Target, a bacteriophage protein (possibly a single domain of it): MNQTEFRMFAPWVQAATLPEAEIEAMTFEDCLARALELGLRRFDRKTLARNCDIHYPHFADLVAGRRPFPATKLHLFCMFTGCDYPRQWLALQERKAIEEYRHLSQQAIGEFVQQAFAQRGAA

Starting binder, a 115-residue nanobody (VHH): QLQLVESGGGLVQAGGSMRLSCAASANIRFYWMGWHRQAPGKQRELVAKIREEEIDYADSVKGRFTISRDNTKNTVYLQMNSLKVEDTAVYYCAAQVSVFSPTYWGQGTQVTVSS

Modelled complex:
Amino acid sequence: MNQTEFRMFAPWVQAATLPEAEIEAMTFEDCLARALELGLRRFDRKTLARNCDIHYPHFADLVAGRRPFPATKLHLFCMFTGCDYPRQWLALQERKAIEEYRHLSQQAIGEFVQQAFAQRGAA
Amino acid sequence: QLQLVESGGGLVQAGGSMRLSCAASANIRFYWMGWHRQAPGKQRELVAKIREEEIDYADSVKGRFTISRDNTKNTVYLQMNSLKVEDTAVYYCAAQVSVFSPTYWGQGTQVTVSS
Repeated sequence: MNQTEFRMFAPWVQAATLPEAEIEAMTFEDCLARALELGLRRFDRKTLARNCDIHYPHFADLVAGRRPFPATKLHLFCMFTGCDYPRQWLALQERKAIEEYRHLSQQAIGEFVQQAFAQRGAA
Repeated sequence: QLQLVESGGGLVQAGGSMRLSCAASANIRFYWMGWHRQAPGKQRELVAKIREEEIDYADSVKGRFTISRDNTKNTVYLQMNSLKVEDTAVYYCAAQVSVFSPTYWGQGTQVTVSS
């Protein structure tokens, strides 16, 4: 195989995952860095960036968090690295955000209802 | 995020031994874990690091220091034998998820070796 033209014909592998408690201990950048490490066991850096449709000169900065990682390329990065930790991290953050929002919303509705009943009683 | 808590530092006479411990707040089985030290007026330097089966030591401590870990306790140890005055420093526990990731640091523990 031409080493400079790896054409995405490496065997598909199921992406590695971790228990949520272990993902929770990591930053997004930790997840990207681990994914890169695993991906480099399969592809060189230039090939990996090309496969993920990522501009190679920015690649190191994107993984290090010095430049925002493009959300639209994350699925390819996880697939080609064989590591799903970045997507697991995002899913965990989303679930946490939804839970917090629902809790605050329910709290605010309860306070509004209590105030409305108290005002009617004072009248 | 990962938190590291060191223990075991203190005062010891030259030729003595001491064991440092570093407890991590999460499973560290695939992390690079290590110890660095910083003597007064000097830059922080690597002492020892461990990842799975790979261990590396600074030349100045080879044969005297042993790094090990217990993954069931999420703890890394540094056994320091045949201590020298030159080993006097603040010792920091360090963790990296990957060589490409930032380093997590403990608060440090003072080791003082008296002659």

The site was a largely helical surface on which the target's acidic Glu22, Asp30 and Glu37 lay among Arg34 and the nonpolar Leu18, Met26, Ala33, Leu36 and Leu40. The nanobody engaged it through all three CDRs and its N-terminus. Residues are numbered sequentially along each chain, not by an antibody scheme. All structures and binding effects were computed and would need experimental confirmation. Each variant was built on, and compared with, the best design so far, termed the baseline.

## Variant 1: Val97→Ile

The Val97→Ile substitution was predicted to underperform the baseline by a wide margin. In CDR3, Val97 had rested against the target's Met26, Asp30 and Arg34, whereas the variant could not be placed reliably. Isoleucine adds only a methylene group, which suggested little spare room there.

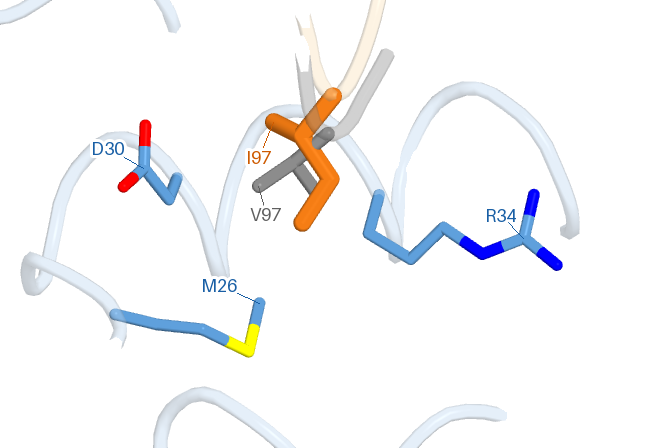
Val97→Ile beside target Met26, Asp30 and Arg34, with the old side chain in gray, the new one in orange and target residues in blue. The close-ups each come from a single predicted structure, whose polar contacts are dashed; the text counts only contacts that most of the models share.

## Variant 2: Phe100→Ile

Incorporating Phe100→Ile sharply reduced predicted affinity. This CDR3 ring had covered target Ala33, Leu36, Glu37 and Leu40, and no dependable binding mode emerged without it. Isoleucine, although hydrophobic, probably lacked the breadth to span that stretch of helix.

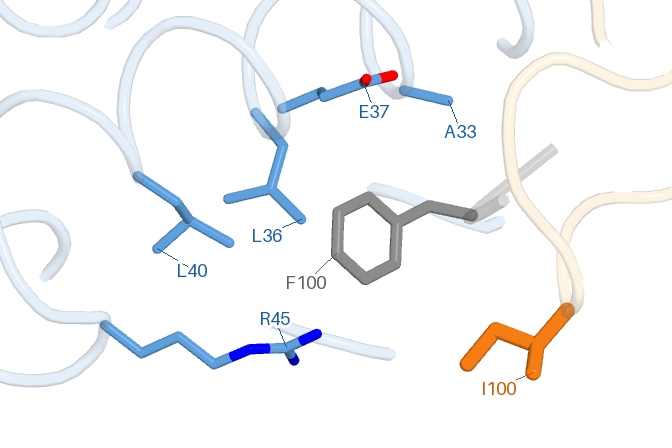
Phe100→Ile laid onto the baseline pose, with target Ala33, Leu36, Glu37, Leu40 and Arg45.

## Variant 3: Arg51→Tyr

Given Arg51→Tyr, the nanobody was expected to bind far worse. Arg51 of CDR2 had formed a salt bridge with target Glu37 while lying near the like-charged target Arg34. The variant's position was uncertain, but losing the bridge plausibly cost more than a neutral ring saved in repulsion.

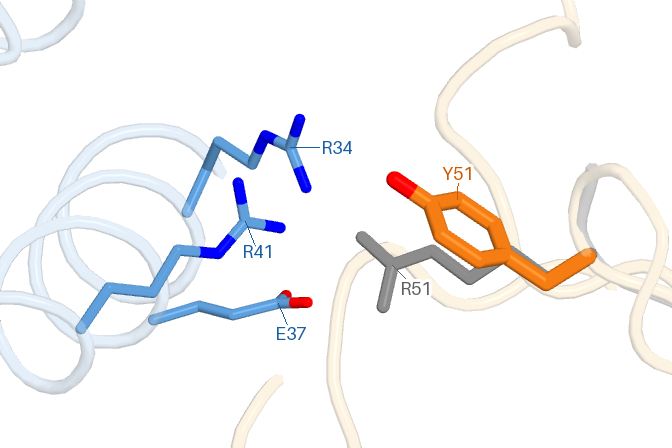
Arg51→Tyr superimposed on the baseline pose, with target Arg34, Glu37 and Arg41.

## Variant 4: Arg29→Lys

Arg29→Lys was modelled as a severe impairment. In CDR1, Arg29 had made a salt bridge with target Glu22, and the lysine variant gave no trustworthy complex. Because the charge was preserved, the reach or hydrogen-bonding geometry of the guanidinium group appeared to matter.

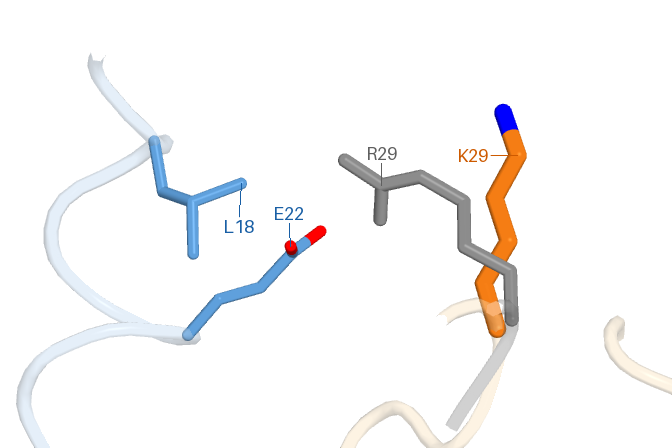
Arg29→Lys near target Leu18 and Glu22.

## Variant 5: Val97→Arg

The Val97→Arg variant was computed to be a much weaker binder, so the starting design remained the baseline. Valine's fit against target Met26, Asp30 and Arg34 gave way to an unresolved interface. Arginine might in principle pair with Asp30, but its bulk probably did not fit, as with isoleucine, and Arg34 could have repelled it.

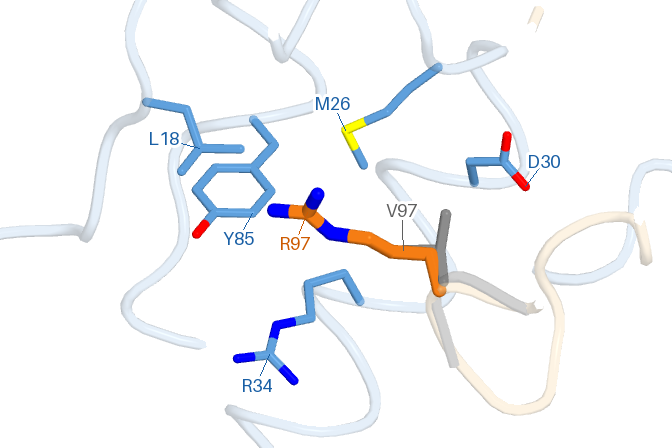
Val97→Arg laid onto the baseline pose, among target Leu18, Met26, Asp30, Arg34 and Tyr85.

## Variant 6: Tyr104→His

With Tyr104→His, the complex was predicted to form more readily, and this variant became the baseline. Tyr104 of CDR3 had both hydrogen-bonded to target Asp30 and pressed against it. Histidine kept the hydrogen bond without the packing, so a smaller polar ring may have met the carboxylate with less crowding.

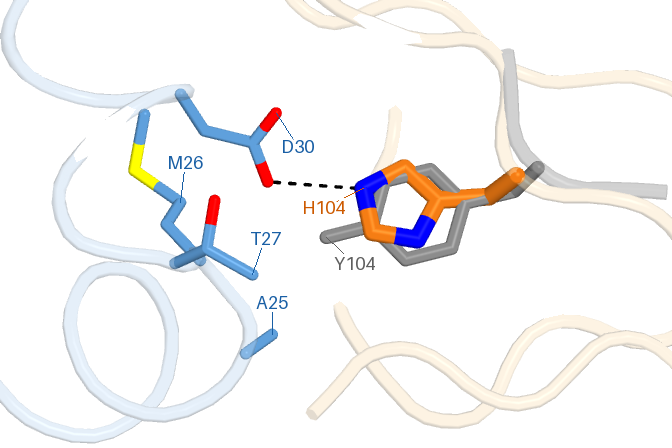
Tyr104→His with target Ala25, Met26, Thr27 and Asp30.

## Variant 7: Val97→Ile

On the His104 background, Val97→Ile fell far short of the baseline in predicted binding. Valine had still adjoined target Met26, Asp30 and Arg34, and isoleucine again left the binding mode undefined. The smaller residue at binder position 104 apparently did nothing to relax the constraint here.

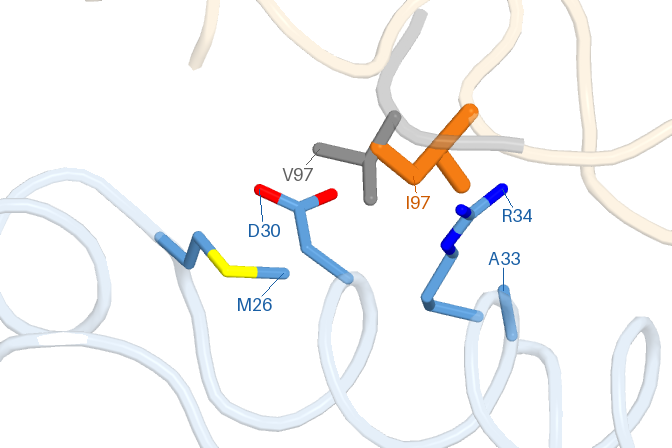
Val97→Ile with target Met26, Asp30, Ala33 and Arg34.

## Variant 8: Phe100→Arg

Introducing Phe100→Arg greatly lowered computed affinity. Phenylalanine had lain across target Ala33, Leu36, Glu37 and Leu40, while the arginine variant found no convincing orientation. Any attraction to Glu37 presumably could not offset placing a flexible, charged group on a mostly nonpolar patch.

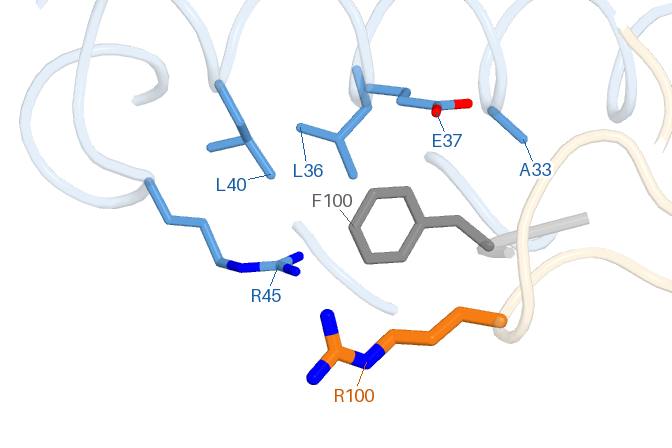
Phe100→Arg superimposed on the baseline pose, with target Ala33, Leu36, Glu37, Leu40 and Arg45.

## Variant 9: Arg29→Lys

When the His104 baseline received Arg29→Lys, it was expected to bind much more poorly. Arginine had retained its salt bridge to target Glu22, but no contacts could be assigned securely with lysine. The repeated result supported the inference that positive charge alone was insufficient.

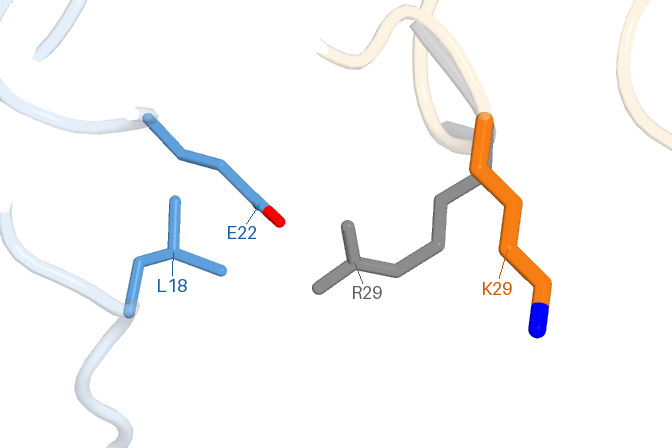
Arg29→Lys alongside target Leu18 and Glu22.

## Variant 10: Val99→Glu

Val99→Glu was a predicted improvement and was carried forward with His104. In CDR3, Val99 had only grazed target Glu37. Glutamate made no persistent target contact, and the neighbouring binder Ser98 lost its hydrogen bond to Glu37. These contacts did not explain the gain.

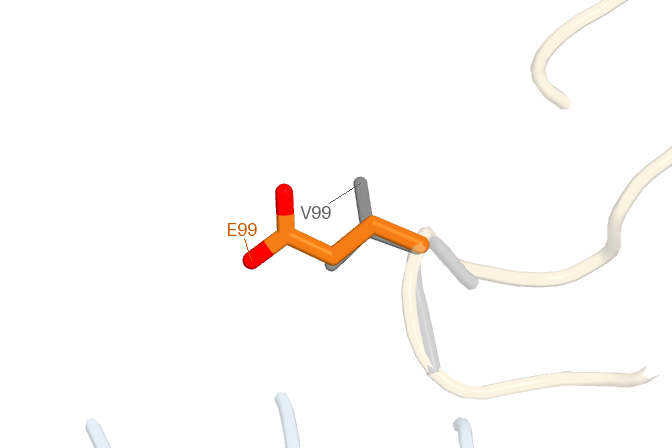
Val99→Glu, with no target residue close enough to be drawn.

## Variant 11: Phe100→Ile

The Phe100→Ile variant of the Glu99, His104 baseline was a weaker binder in the model. Isoleucine met target Val63 in place of Leu36, Glu37 and Leu40. Binder Val97 also exchanged its contact with target Met26 for one with Ala33, and binder Ser98 no longer leaned on Glu37. The loop seemed to have shifted to a poorer fit without the aromatic ring.

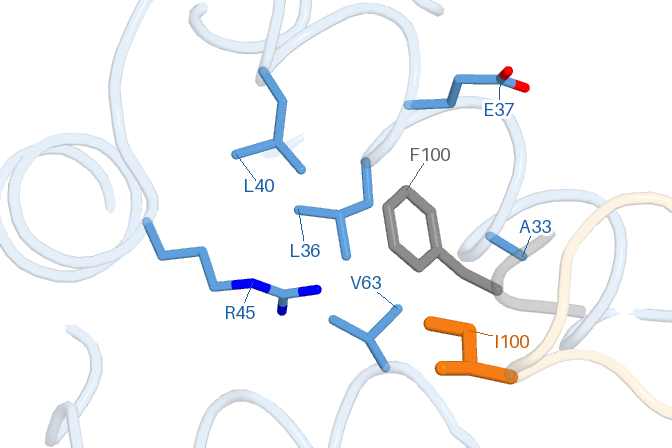
Phe100→Ile with target Ala33, Leu36, Glu37, Leu40, Arg45 and Val63.

## Variant 12: Pro102→Arg

After Pro102→Arg, the complex was expected to form more readily, and Arg102 joined Glu99 and His104 in the baseline. The CDR3 proline had sat against target Glu29, whereas arginine only brushed target Asp30. No salt bridge appeared, although longer-range attraction to these acidic residues, or a less constrained backbone, could have contributed.

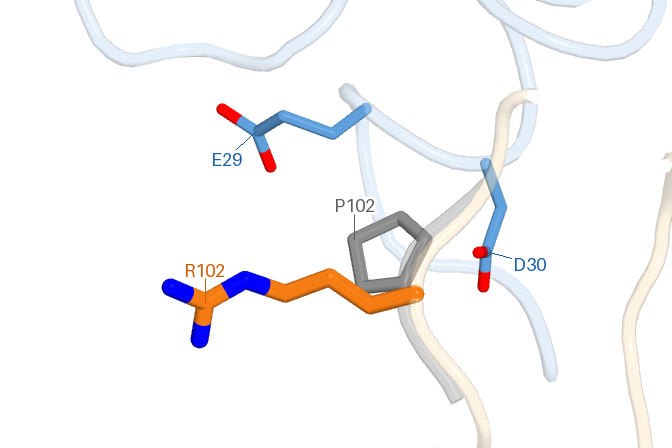
Pro102→Arg near target Glu29 and Asp30.

## Variant 13: His104→Tyr

The reversion His104→Tyr was computed to underperform the baseline, and histidine was retained. Tyrosine preserved the hydrogen bond to target Asp30 and restored packing against it. Binder Ser98 gained packing with target Ala33, while binder Leu2 lost its packing with target Ala25. The larger ring may therefore have disturbed the seating of the nanobody's N-terminus.

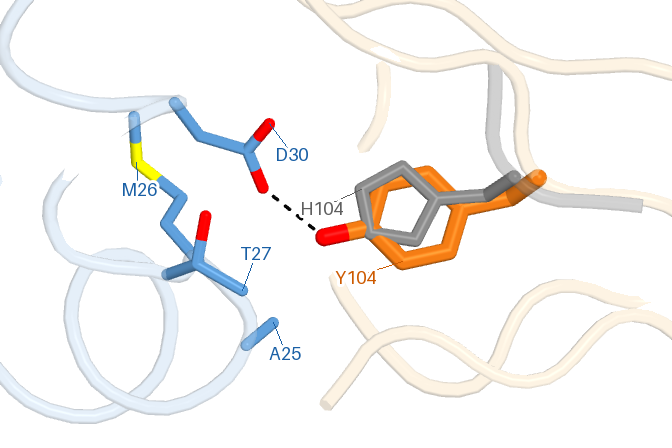
His104→Tyr with target Ala25, Met26, Thr27 and Asp30.

## Variant 14: Ser101→His

Incorporating Ser101→His caused a large fall in predicted affinity. Ser101 of CDR3 had made only marginal contact with target Asp30 and Ala33, yet the variant had no well-defined placement. Serine probably suited the position by being small, as an imidazole ring could crowd the facing helix.

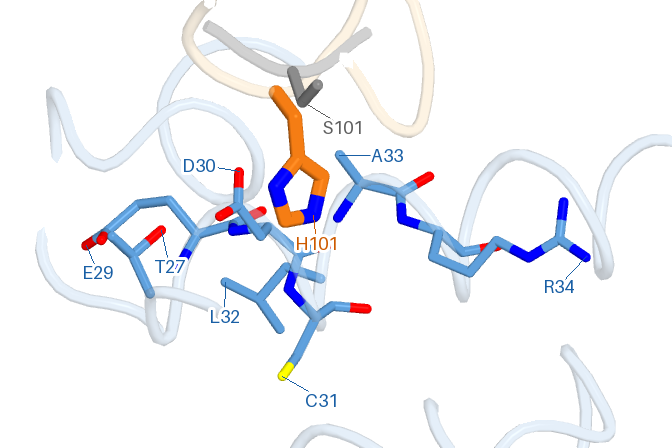
Ser101→His laid onto the baseline pose, with target Thr27 and the stretch from Glu29 to Arg34.

## Variant 15: Tyr31→Phe

Given Tyr31→Phe, the nanobody was predicted to bind far worse. Tyr31 of CDR1 had only skimmed target Met26, and the variant complex could not be modelled with confidence. So slight a contact did not account for the loss, though the missing hydroxyl may have helped to organize the binder's own loops.

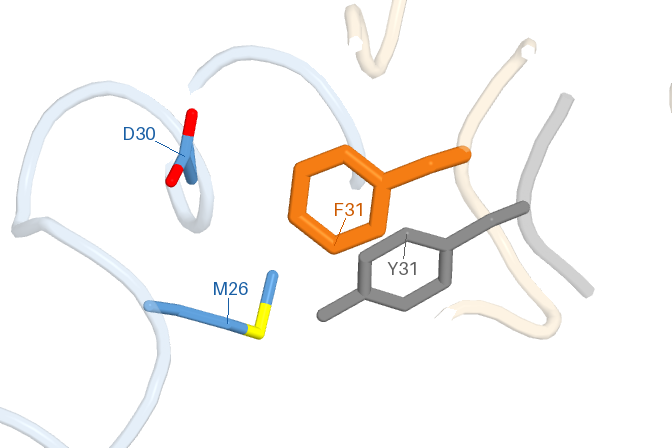
Tyr31→Phe near target Met26 and Asp30.

## Variant 16: Ser98→Arg

Ser98→Arg was a major impairment in the predictions. In CDR3, Ser98 had hydrogen-bonded to the backbone of target Ala33 and rested against target Glu37. With arginine, the arrangement of the chains became uncertain. A short hydroxyl side chain can approach a helix backbone closely, and a long one likely could not use the same space.

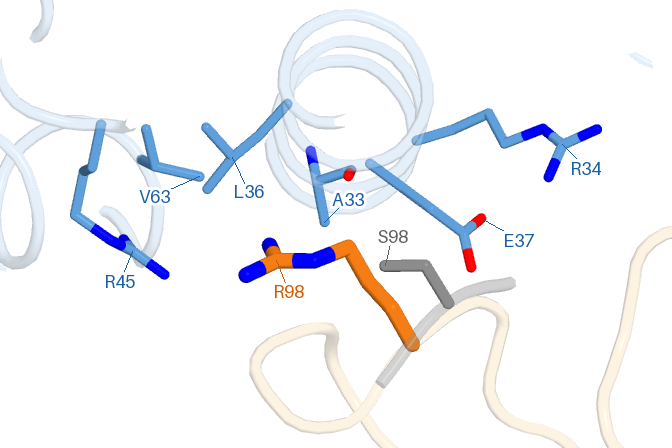
Ser98→Arg superimposed on the baseline pose, with target Ala33, Arg34, Leu36, Glu37, Arg45 and Val63.

## Variant 17: Arg102→Lys

The Arg102→Lys variant was about equal to the baseline in predicted binding, and arginine was kept. Both side chains made only glancing contact with target Asp30. In contrast to binder position 29, this site appeared not to need guanidinium geometry, consistent with either a general charge effect or a benefit from removing proline.

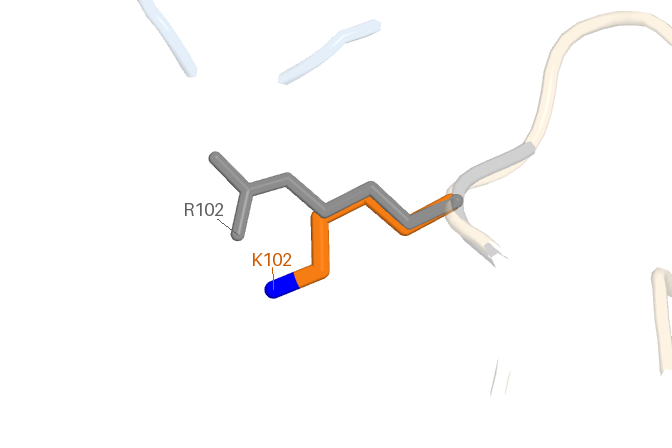
Arg102→Lys, with no target residue near enough to be shown.

## Final design and preferences of the target

The best design overall carried Val99→Glu, Pro102→Arg and Tyr104→His: QLQLVESGGGLVQAGGSMRLSCAASANIRFYWMGWHRQAPGKQRELVAKIREEEIDYADSVKGRFTISRDNTKNTVYLQMNSLKVEDTAVYYCAAQVSEFSRTHWGQGTQVTVSS

It ranked far above the starting design in predicted binding, and its interface was modelled with moderate confidence.

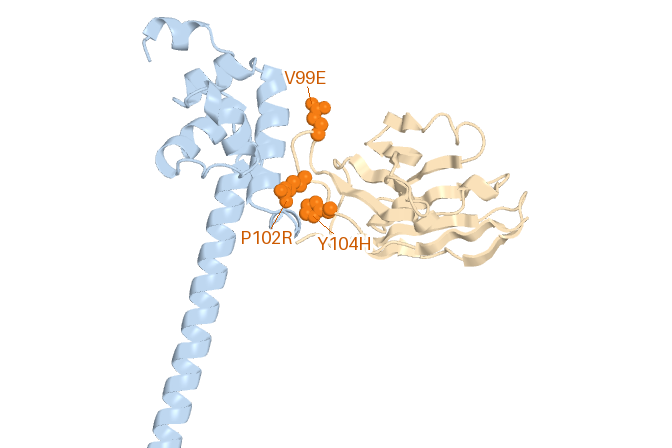
The whole final complex, with the target in pale blue, the binder in pale orange and the side chains that differ from the start as orange spheres.

The predictions favored a CDR3 fitted closely to the target's helical surface. This meant a compact valine at binder position 97 against Met26, Asp30 and Arg34, a serine at 98 to reach the Ala33 backbone, and a broad aromatic ring at 100 over Ala33, Leu36, Glu37 and Leu40. A small residue suited position 101, and histidine was preferred to tyrosine at 104 as the partner of target Asp30.

Around this core, binder Arg29 and Arg51 formed salt bridges with target Glu22 and Glu37, respectively. Binder Gln1 met target Thr27, Leu2 made a backbone hydrogen bond with target Ala25, Asn27 lay against target Glu22, and Phe30 contacted target Leu18, Met26 and Arg34, although these four binder positions were not varied. Lightly engaged CDR3 positions offered room for change, with glutamate favored at 99 and either arginine or lysine at 102.

The predictions argued against enlarging binder residues 97, 98 or 101, exchanging Phe100 for an aliphatic or charged side chain, and replacing either bridging arginine. They also disfavored removing the Tyr31 hydroxyl, a reminder that a residue with little target contact was not necessarily free to change.